Designing a nanobody against a Lentilactobacillus DUF5082 protein

The surface covered by this nanobody lies toward the C-terminal end of its target, a DUF5082 domain-containing protein from Lentilactobacillus. It consists mostly of two helical stretches, together with a loop leading into the first and the tip of the chain just beyond the second. Alanine, valine, leucine and isoleucine make up much of it, with threonines, basic residues, a phenylalanine and a histidine among them.

The target sequence, which may be one domain of the full protein: MDVTINQKFEALTNELHQTQAELADTRRELDKVKQNAPKSRRSGEWQKLRKEINEYVNSLDGKTAGRTWALIDAINTVIRFHVNIRNVNQINETNIDEARKTFEALKKIV

The starting nanobody, a VHH of 118 residues: QVQLQESGGGLVQPGGSLRLSCAASGSISGIPIMGWYRQVPGKERELVATIFPQNFPIFADSARGRFTISRGNAKNTVYLQMNNLKPEDTAVYYCWSLDLSTGLTPTWGQGTQVTVSS

Predicted complex (target, then binder):
């Protein structure tokens, strides 16, 4: 009897679809934030951190093999997950210290 | 706490291939960043490859084009496929895992020896 196997497979399939939907929703939310950016003054904390991330990644010129945007995006994504925010424009005085700690930890593995 | 189990090292001729595996177990709350370092005796450890939760890989120049890194299913396992191996790839390869949802300090494995000898 493979009823339990079928239930487990269906559950895993549902989790995959859920993750894909969440990724698509995150992308749509990012697009909305980009379209409505004027309401977000672009926090000074985020602008300083963004500049530091960009400068760091550009200093790795040979390591990225021309994929600097992909590494920047990966770093930003990890920061968002660690500080539990949906987009980097939500970086502010309350979470900037943890965002910076995350970036420093990521420097050690790039 | 997370524990790492490495496997797949060994002796291989130049031009050969090896596949290293690393399984993370224990208290895992998310999809960790994982990767591999290597160390030749007398030298500092060298980052070989990193794989981010979105399956985005980063490789050292010495590995790019010859090595690939991939993530297994939900068991938090990563693989380092090493092709066209050269004597300079001889080293102890260490797996590491970082789950930023629980901390900023990576966990290290015990290492597995890779020897490329003619």
């Amino acid at each position: 009897m493979d009823v339990t196997i079928n239930q487990k497979f269906e559950a895993l399939t549902n989790e995959l679809h859920q993750t894909q939907a969440e990724l698509a929703d995150t992308r749509r939310e990012l697009d909305k934030v980009k379209q409505n950016a004027p309401k977000s003054r672009r926090s000074g904390e985020w602008q300083k951190l963004r500049k530091e991330i960009n400068e760091y990644v550009n200093s790795l010129d040979g390591k990225t093999a021309g994929r600097t945007w992909a590494l920047i995006d990966a770093i930003n994504t990890v920061i968002r997950f660690h500080v539990n925010i949906r987009n980097v424009n939500q970086i502010n005085e309350t979470n900037i210290d943890e965002a910076r700690k995350t970036f420093e930890a990521l420097k050690k593995i790039v | 706490q997370v524990q790492l189990q490495e496997s797949g090292g060994g002796l291989v001729q130049p031009g050969g291939s090896l596949r290293l595996s690393c399984a993370a177990s224990g208290s895992i709350s998310g999809i960790p960043i994982m990767g591999w370092y290597r160390q030749v005796p007398g030298k500092e450890r060298e980052l070989v490859a990193t794989i981010f939760p979105q399956n985005f890989p980063i490789f050292a120049d010495s590995a790019r084009g010859r090595f690939t890194i991939s993530r297994g299913n939900a068991k938090n396992t990563v693989y380092l496929q090493m092709n066209n191996l050269k004597p300079e790839d001889t080293a102890v390869y260490y797996c590491w895992s970082l789950d930023l949802s629980t901390g900023l300090t990576p966990t290290w494995g015990q290492g597995t020896q890779v020897t490329v000898s003619s």

Every structure and outcome here was computed rather than measured, with binding predicted from how a model rated the interface. Residues are numbered sequentially along each chain, without an antibody numbering scheme. A script chose each mutation and applied it to the parent, meaning the best design up to that point. The starting nanobody was the first parent, and the model could not place it on the target with any certainty.

1. L104E, in CDR3, ranked lower than the parent. It exchanged a hydrophobic side chain for a negatively charged one. Neither version had a dependable position on the target, so there were no contacts to explain the drop. Leucine stayed.

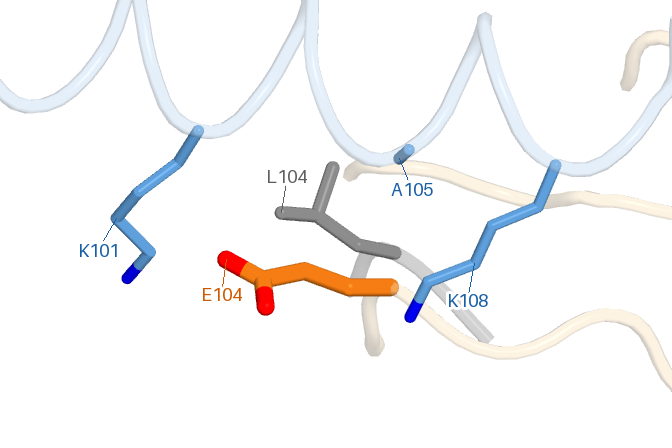
L104E near target K101, A105 and K108, with the old binder laid onto the new pose; in the close-ups the old side chain is gray, the new one orange and the target's residues blue. Each close-up shows one of several predicted models, with close polar atoms joined by dashes; some don't hold up in repeat predictions, and the text doesn't count them.

2. F56V, in CDR2, left predicted binding about the same. Valine kept the position nonpolar while giving up the bulk of the aromatic ring. The placement of the nanobody remained uncertain with either residue, and the mutation was not kept.

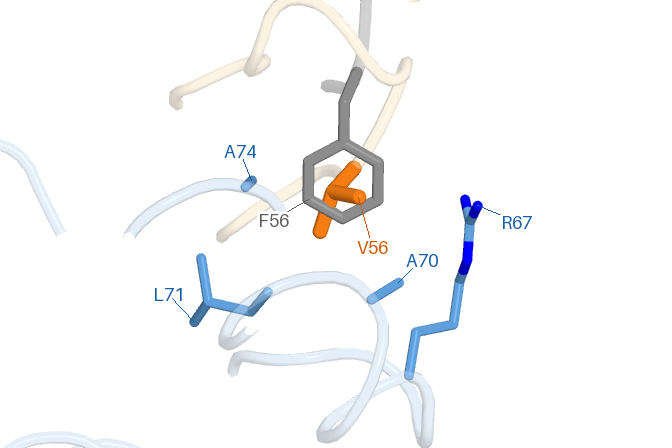
F56V beside target R67, A70, L71 and A74.

3. With L98D, in CDR3, the design was less likely to bind, by the model. Aspartate is short, charged and costly to shield from water, which makes it a drastic substitute for leucine. With no trustworthy complex before or after, the cause could not be traced to any target residue. The parent was unchanged.

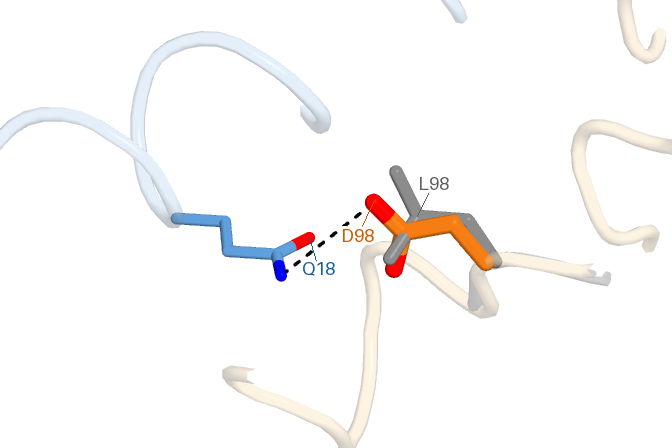
L98D near target Q18, with the old binder laid onto the new pose.

4. F56L scored level with the parent. This time the model did settle on a pose, in which the new CDR2 leucine lay against target A70 and L71. A methyl group and another leucine are natural partners for an aliphatic side chain, but a readable contact did not amount to a better ranking, and phenylalanine remained.

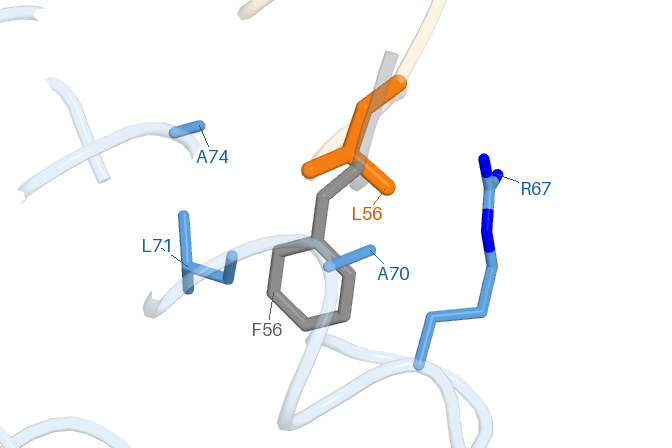
F56L with target R67, A70, L71 and A74.

5. P106Y, in CDR3, made predicted binding stronger, and this design became the parent. The nanobody now had a defined position on the target, yet the tyrosine itself made no consistent contact, so direct interactions did not explain the gain. Proline restricts the backbone and has no amide hydrogen to donate. Replacing it may have let CDR3 adopt a more suitable shape.

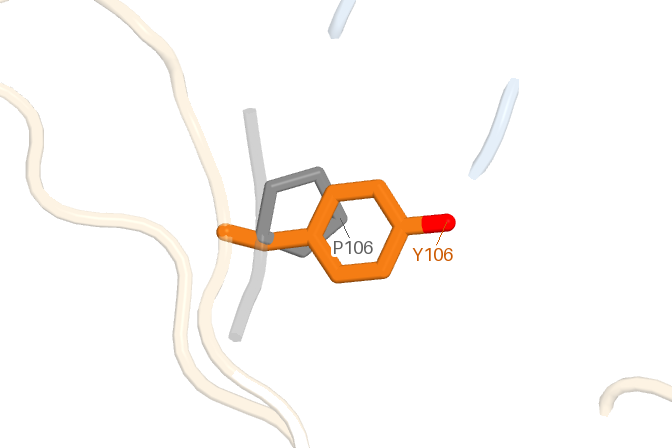
P106Y, with no target residue close enough to be drawn.

6. L104W scored far below the new parent. In that parent, the CDR3 leucine rested on target H82, K101 and T102, bridging the two helical stretches. With tryptophan, the model lost its hold on the pose. Leucine can nestle against a histidine ring, the hydrocarbon stem of a lysine and a threonine methyl, whereas a broad, rigid indole was probably too large for that space. The mutation was discarded.

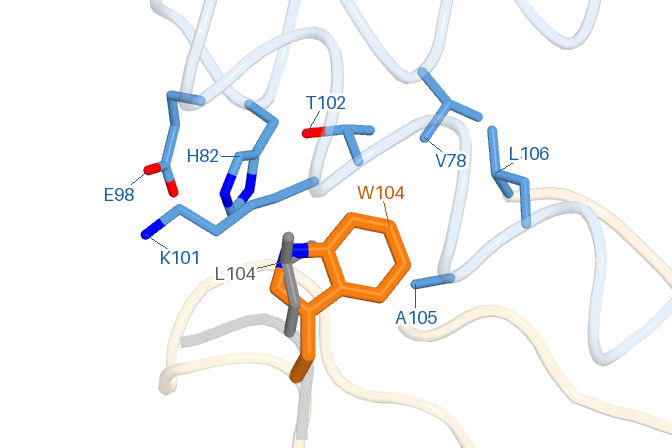
L104W among target V78, H82, E98, K101, T102, A105 and L106.

7. Predicted binding weakened with Q54A, in CDR2. The glutamine had lain against target A74 and T77, on the first helical stretch, and the alanine version could not be placed reliably. Although glutamine ends in a polar amide, its methylene groups offer useful packing surface, and a lone methyl presumably lacked the reach to replace them. Glutamine was retained.

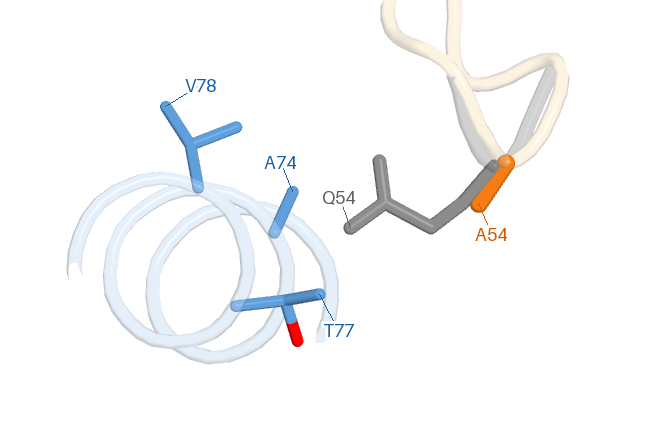
Q54A near target A74, T77 and V78, with the variant laid onto the parent's pose.

8. F56S ranked far lower than the parent. The binder's phenylalanine had covered target R67, A70 and L71, and with serine there was no longer a well-defined complex. The earlier swaps to valine and leucine had been neutral, albeit in a different parent, so the missing ring was unlikely to be the whole explanation. More plausibly, serine was too small and polar for this patch. It was not carried forward.

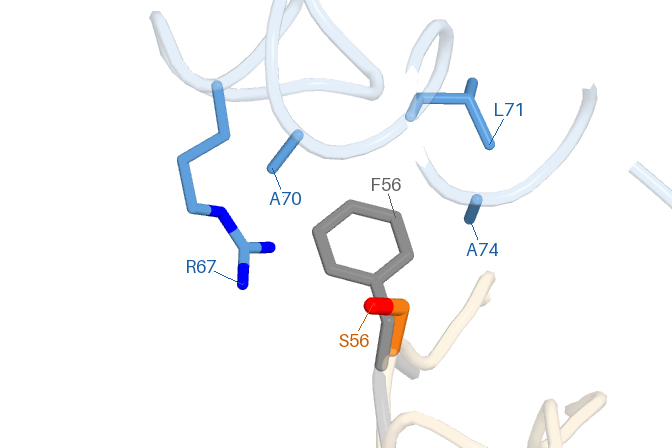
F56S, laid onto the parent's pose, beside target R67, A70, L71 and A74.

9. L104V made the design much less likely to bind, by the model. The leucine's contacts with target H82, K101 and T102 gave way to an uncertain pose, even though the side chain stayed hydrophobic. Valine is one carbon shorter and branches next to the backbone, so it may have fallen short of its partners. Together with the glutamate and tryptophan results, this suggested a site selective for both shape and chemistry. Leucine again stayed.

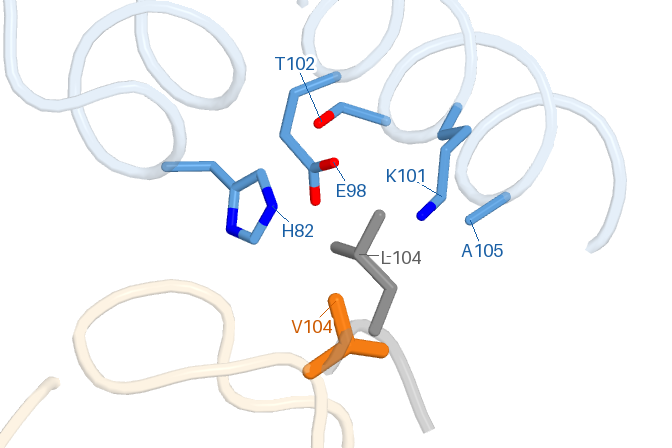
L104V near target H82, E98, K101, T102 and A105, with the variant laid onto the parent's pose.

10. P53M, in CDR2, scored below the parent. The proline had only grazed target V78, and the methionine version had no dependable placement. So light a contact hardly accounted for the loss. Proline may have mattered more for holding the CDR2 turn in shape, or the longer methionine may have had nowhere to go. The parent stood.

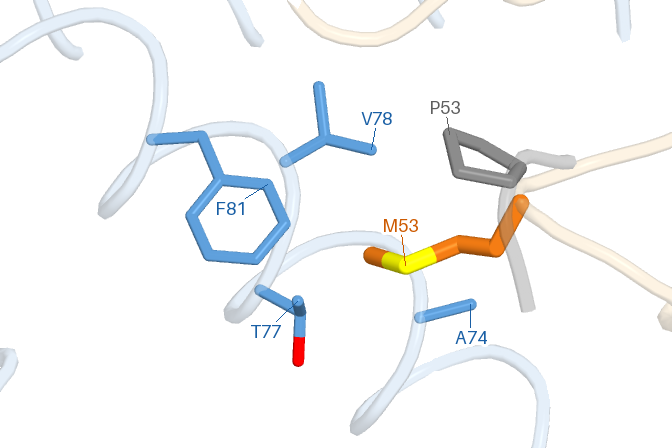
P53M, laid onto the parent's pose, with target A74, T77, V78 and F81.

11. F56V, now in the parent carrying P106Y, ranked higher and was kept. Valine gave up the phenylalanine's contact with target R67 but held on to A70 and L71. Nearby, the binder's F52 moved from target V78 to I109, while its P53 settled properly against V78. A compact nonpolar side chain may have let CDR2 seat itself better while still covering the patch. The same mutation had made no difference in design 2, perhaps because that parent had no settled interface to refine.

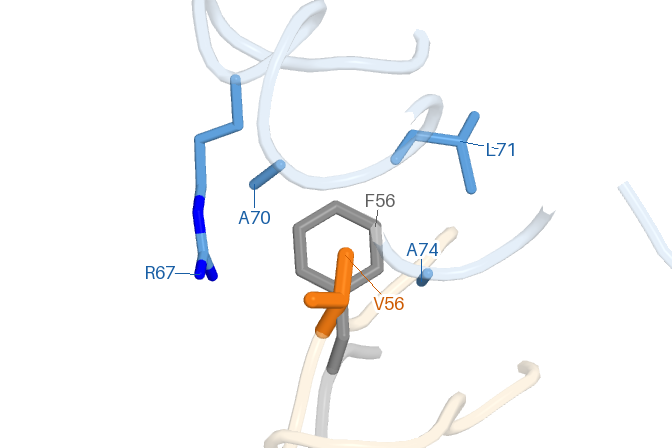
F56V in the P106Y background, with target R67, A70, L71 and A74.

12. L100P, in CDR3, brought no real change in predicted binding. Like leucine, proline sat against target V78, and the backbone hydrogen bond with target H82 persisted. The position evidently did not need leucine's full length for either interaction. With nothing gained, the parent was retained.

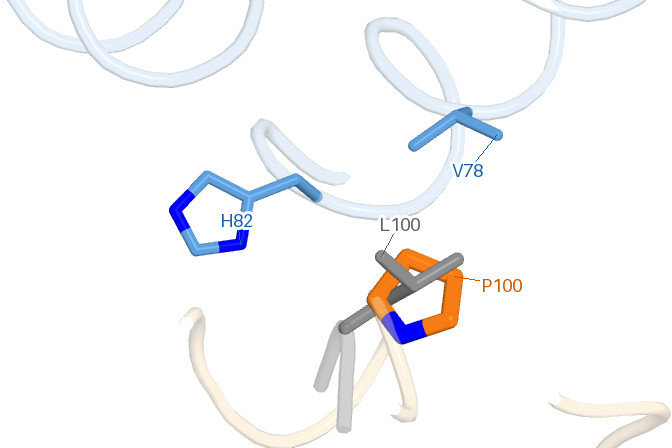
L100P next to target V78 and H82.

13. L100V scored above the parent and replaced it. Valine preserved the packing on target V78 and the backbone hydrogen bond with H82, and it added contact with F81. Its short, branched side chain probably fitted more snugly between the target's valine and aromatic ring. Elsewhere, the binder's I33 lost touch with target I109, but the overall balance was favorable.

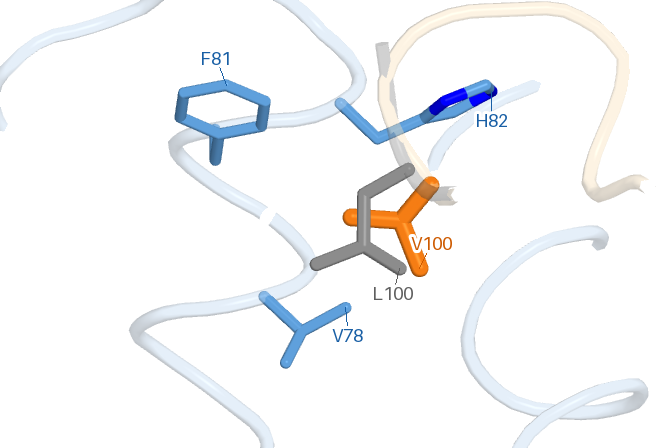
L100V with target V78, F81 and H82.

14. With I58Y, in CDR2, predicted binding was weaker. Isoleucine had touched target K63, T64, L71 and V110, where the loop, the first helical stretch and the chain's end come together. Tyrosine kept only V110 of these and reached L60, and the whole pose shifted. The binder's I33 picked up target I109, its framework L47 met V110, and its Y37 formed a hydrogen bond to the backbone of K108. Meanwhile, binder I31, F52 and P53 came away from target F81, I109 and V78, respectively. The larger ring seemed to have displaced the nanobody from a better fit, and it was dropped.

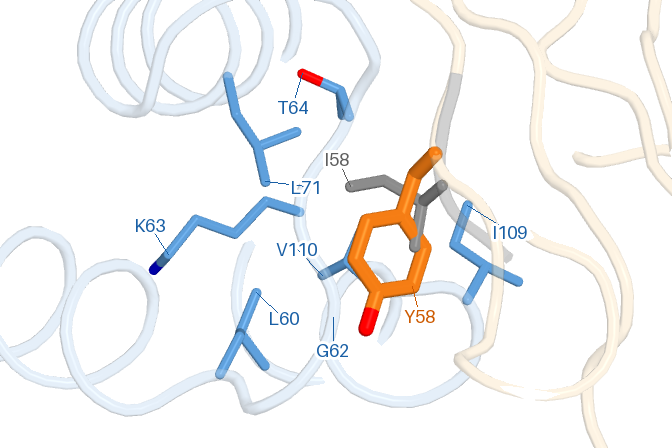
I58Y among target L60, G62, K63, T64, L71, I109 and V110.

15. I33V, in CDR1, made the design more likely to bind, by the model, and gave a new parent. Isoleucine had leaned on target V78, whereas valine met I109. The binder's P32 took over the contact with V78 and its P53 gained T77, while its I31 left F81. Removing a single methyl group kept the position hydrophobic and branched, and may have given neighboring residues room to lie more closely along the helices.

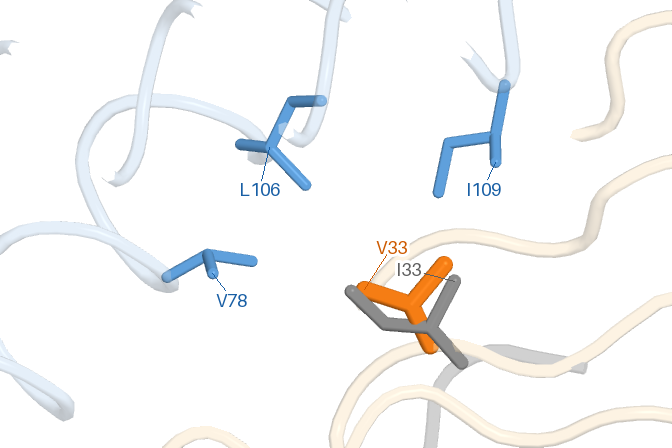
I33V with target V78, L106 and I109.

16. I58Y, repeated in the parent carrying I33V, ranked lower. Isoleucine had packed against target L71 and V110, but tyrosine held only V110, and the pose moved again. The hydrogen bond from binder Y37 to the backbone of target K108 reappeared, and binder F52 gained I75 and V78. Binder P32 lost target V78, however, and P53 lost T77. In both backgrounds tyrosine gave up L71 and disturbed the CDR contacts, which suggested that an extra hydrogen bond could not pay for poorer packing. Isoleucine stayed.

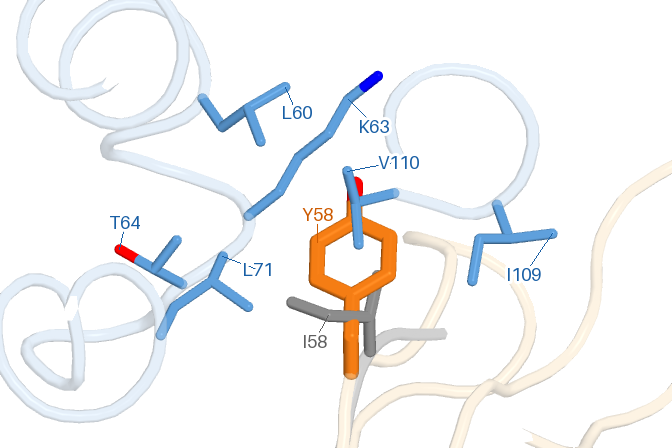
I58Y in the I33V background, with target L60, K63, T64, L71, I109 and V110.

17. V100P scored below the parent. Both residues touched target V78, F81 and H82, and both kept the backbone hydrogen bond with H82. Elsewhere, binder F52 gained target L106, Q54 formed a hydrogen bond to T77 and V56 reached A74, while P32 lost V78. These contacts offered no clear reason for the decline. The result did agree with the earlier comparisons, in which proline matched leucine and valine beat it, so valine remained.

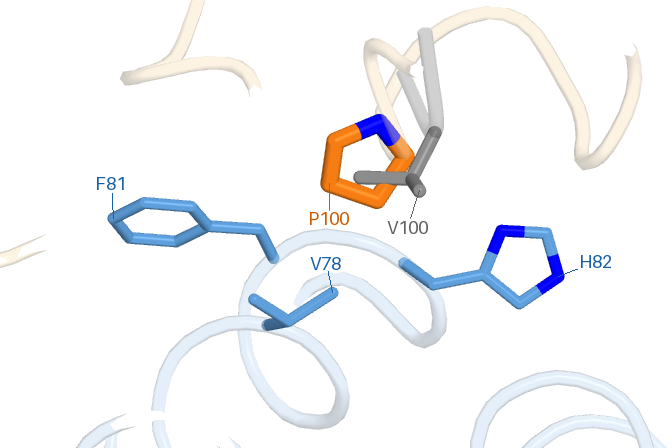
V100P beside target V78, F81 and H82.

18. Y106P, a return to the starting residue, weakened predicted binding. In this parent the CDR3 tyrosine made a hydrogen bond to the backbone of target A105 and packed against I109. Proline made no lasting contact, and binder P32 also lost target V78. A tyrosine can supply both a hydroxyl and a flat nonpolar face, which probably explained its advantage here, although it had already helped in design 5 without either contact. Tyrosine was kept.

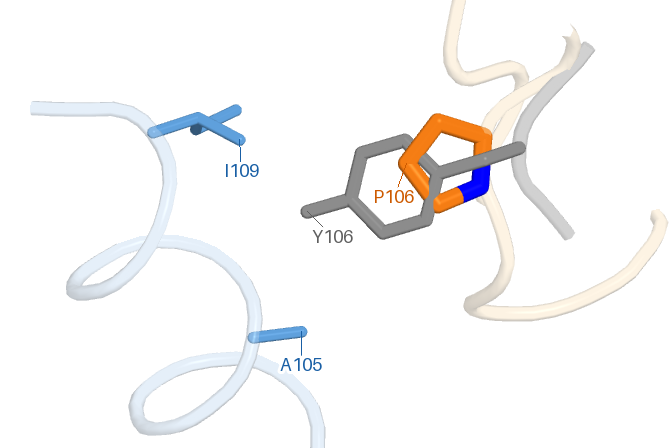
Y106P with target A105 and I109.

The best design overall was design 15, which combined I33V/F56V/L100V/P106Y. It ranked far higher than the starting nanobody, and the model was confident of its interface.

Its sequence: QVQLQESGGGLVQPGGSLRLSCAASGSISGIPVMGWYRQVPGKERELVATIFPQNVPIFADSARGRFTISRGNAKNTVYLQMNNLKPEDTAVYYCWSLDVSTGLTYTWGQGTQVTVSS

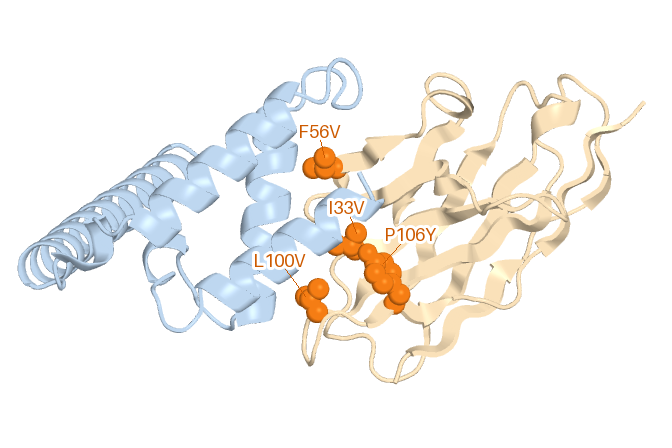
The whole final complex, with the target in pale blue, the binder in pale orange and the side chains that differ from the start as orange spheres.

The predictions favored a binder that covered the target's two helical stretches with closely fitted, mostly nonpolar side chains. Target I109 was a focal point, met by binder V33, L47, T50, F52, W96 and Y106. Target V78 was another, contacted by binder P32, P53 and V100. The binder's F52 also spanned target L71, A74 and V110, and its framework R64 touched K63 in the loop. Hydrogen bonds supplemented this packing, from binder T50 and Y106 to the target backbone at I109 and A105, and between the backbone of binder V100 and target H82. Several of these binder residues were never mutated, so their importance rested on the modelled structure alone.

Among the binder positions tested, the model preferred compact valines at 33 against target I109, at 56 against A70 and L71, and at 100 against V78, F81 and H82. It favored leucine at 104 for the site formed by target H82, K101 and T102, isoleucine at 58 for L71 and V110, and tyrosine at 106 beside A105 and I109. Proline at 53, glutamine at 54 and leucine at 98 each outranked the one alternative tried. The changes to avoid, by these predictions, were a large aromatic at 58 or 104, an acidic residue at 98 or 104, proline in place of V100 or Y106, and trimming too far, as with alanine at 54, serine at 56 or valine at 104.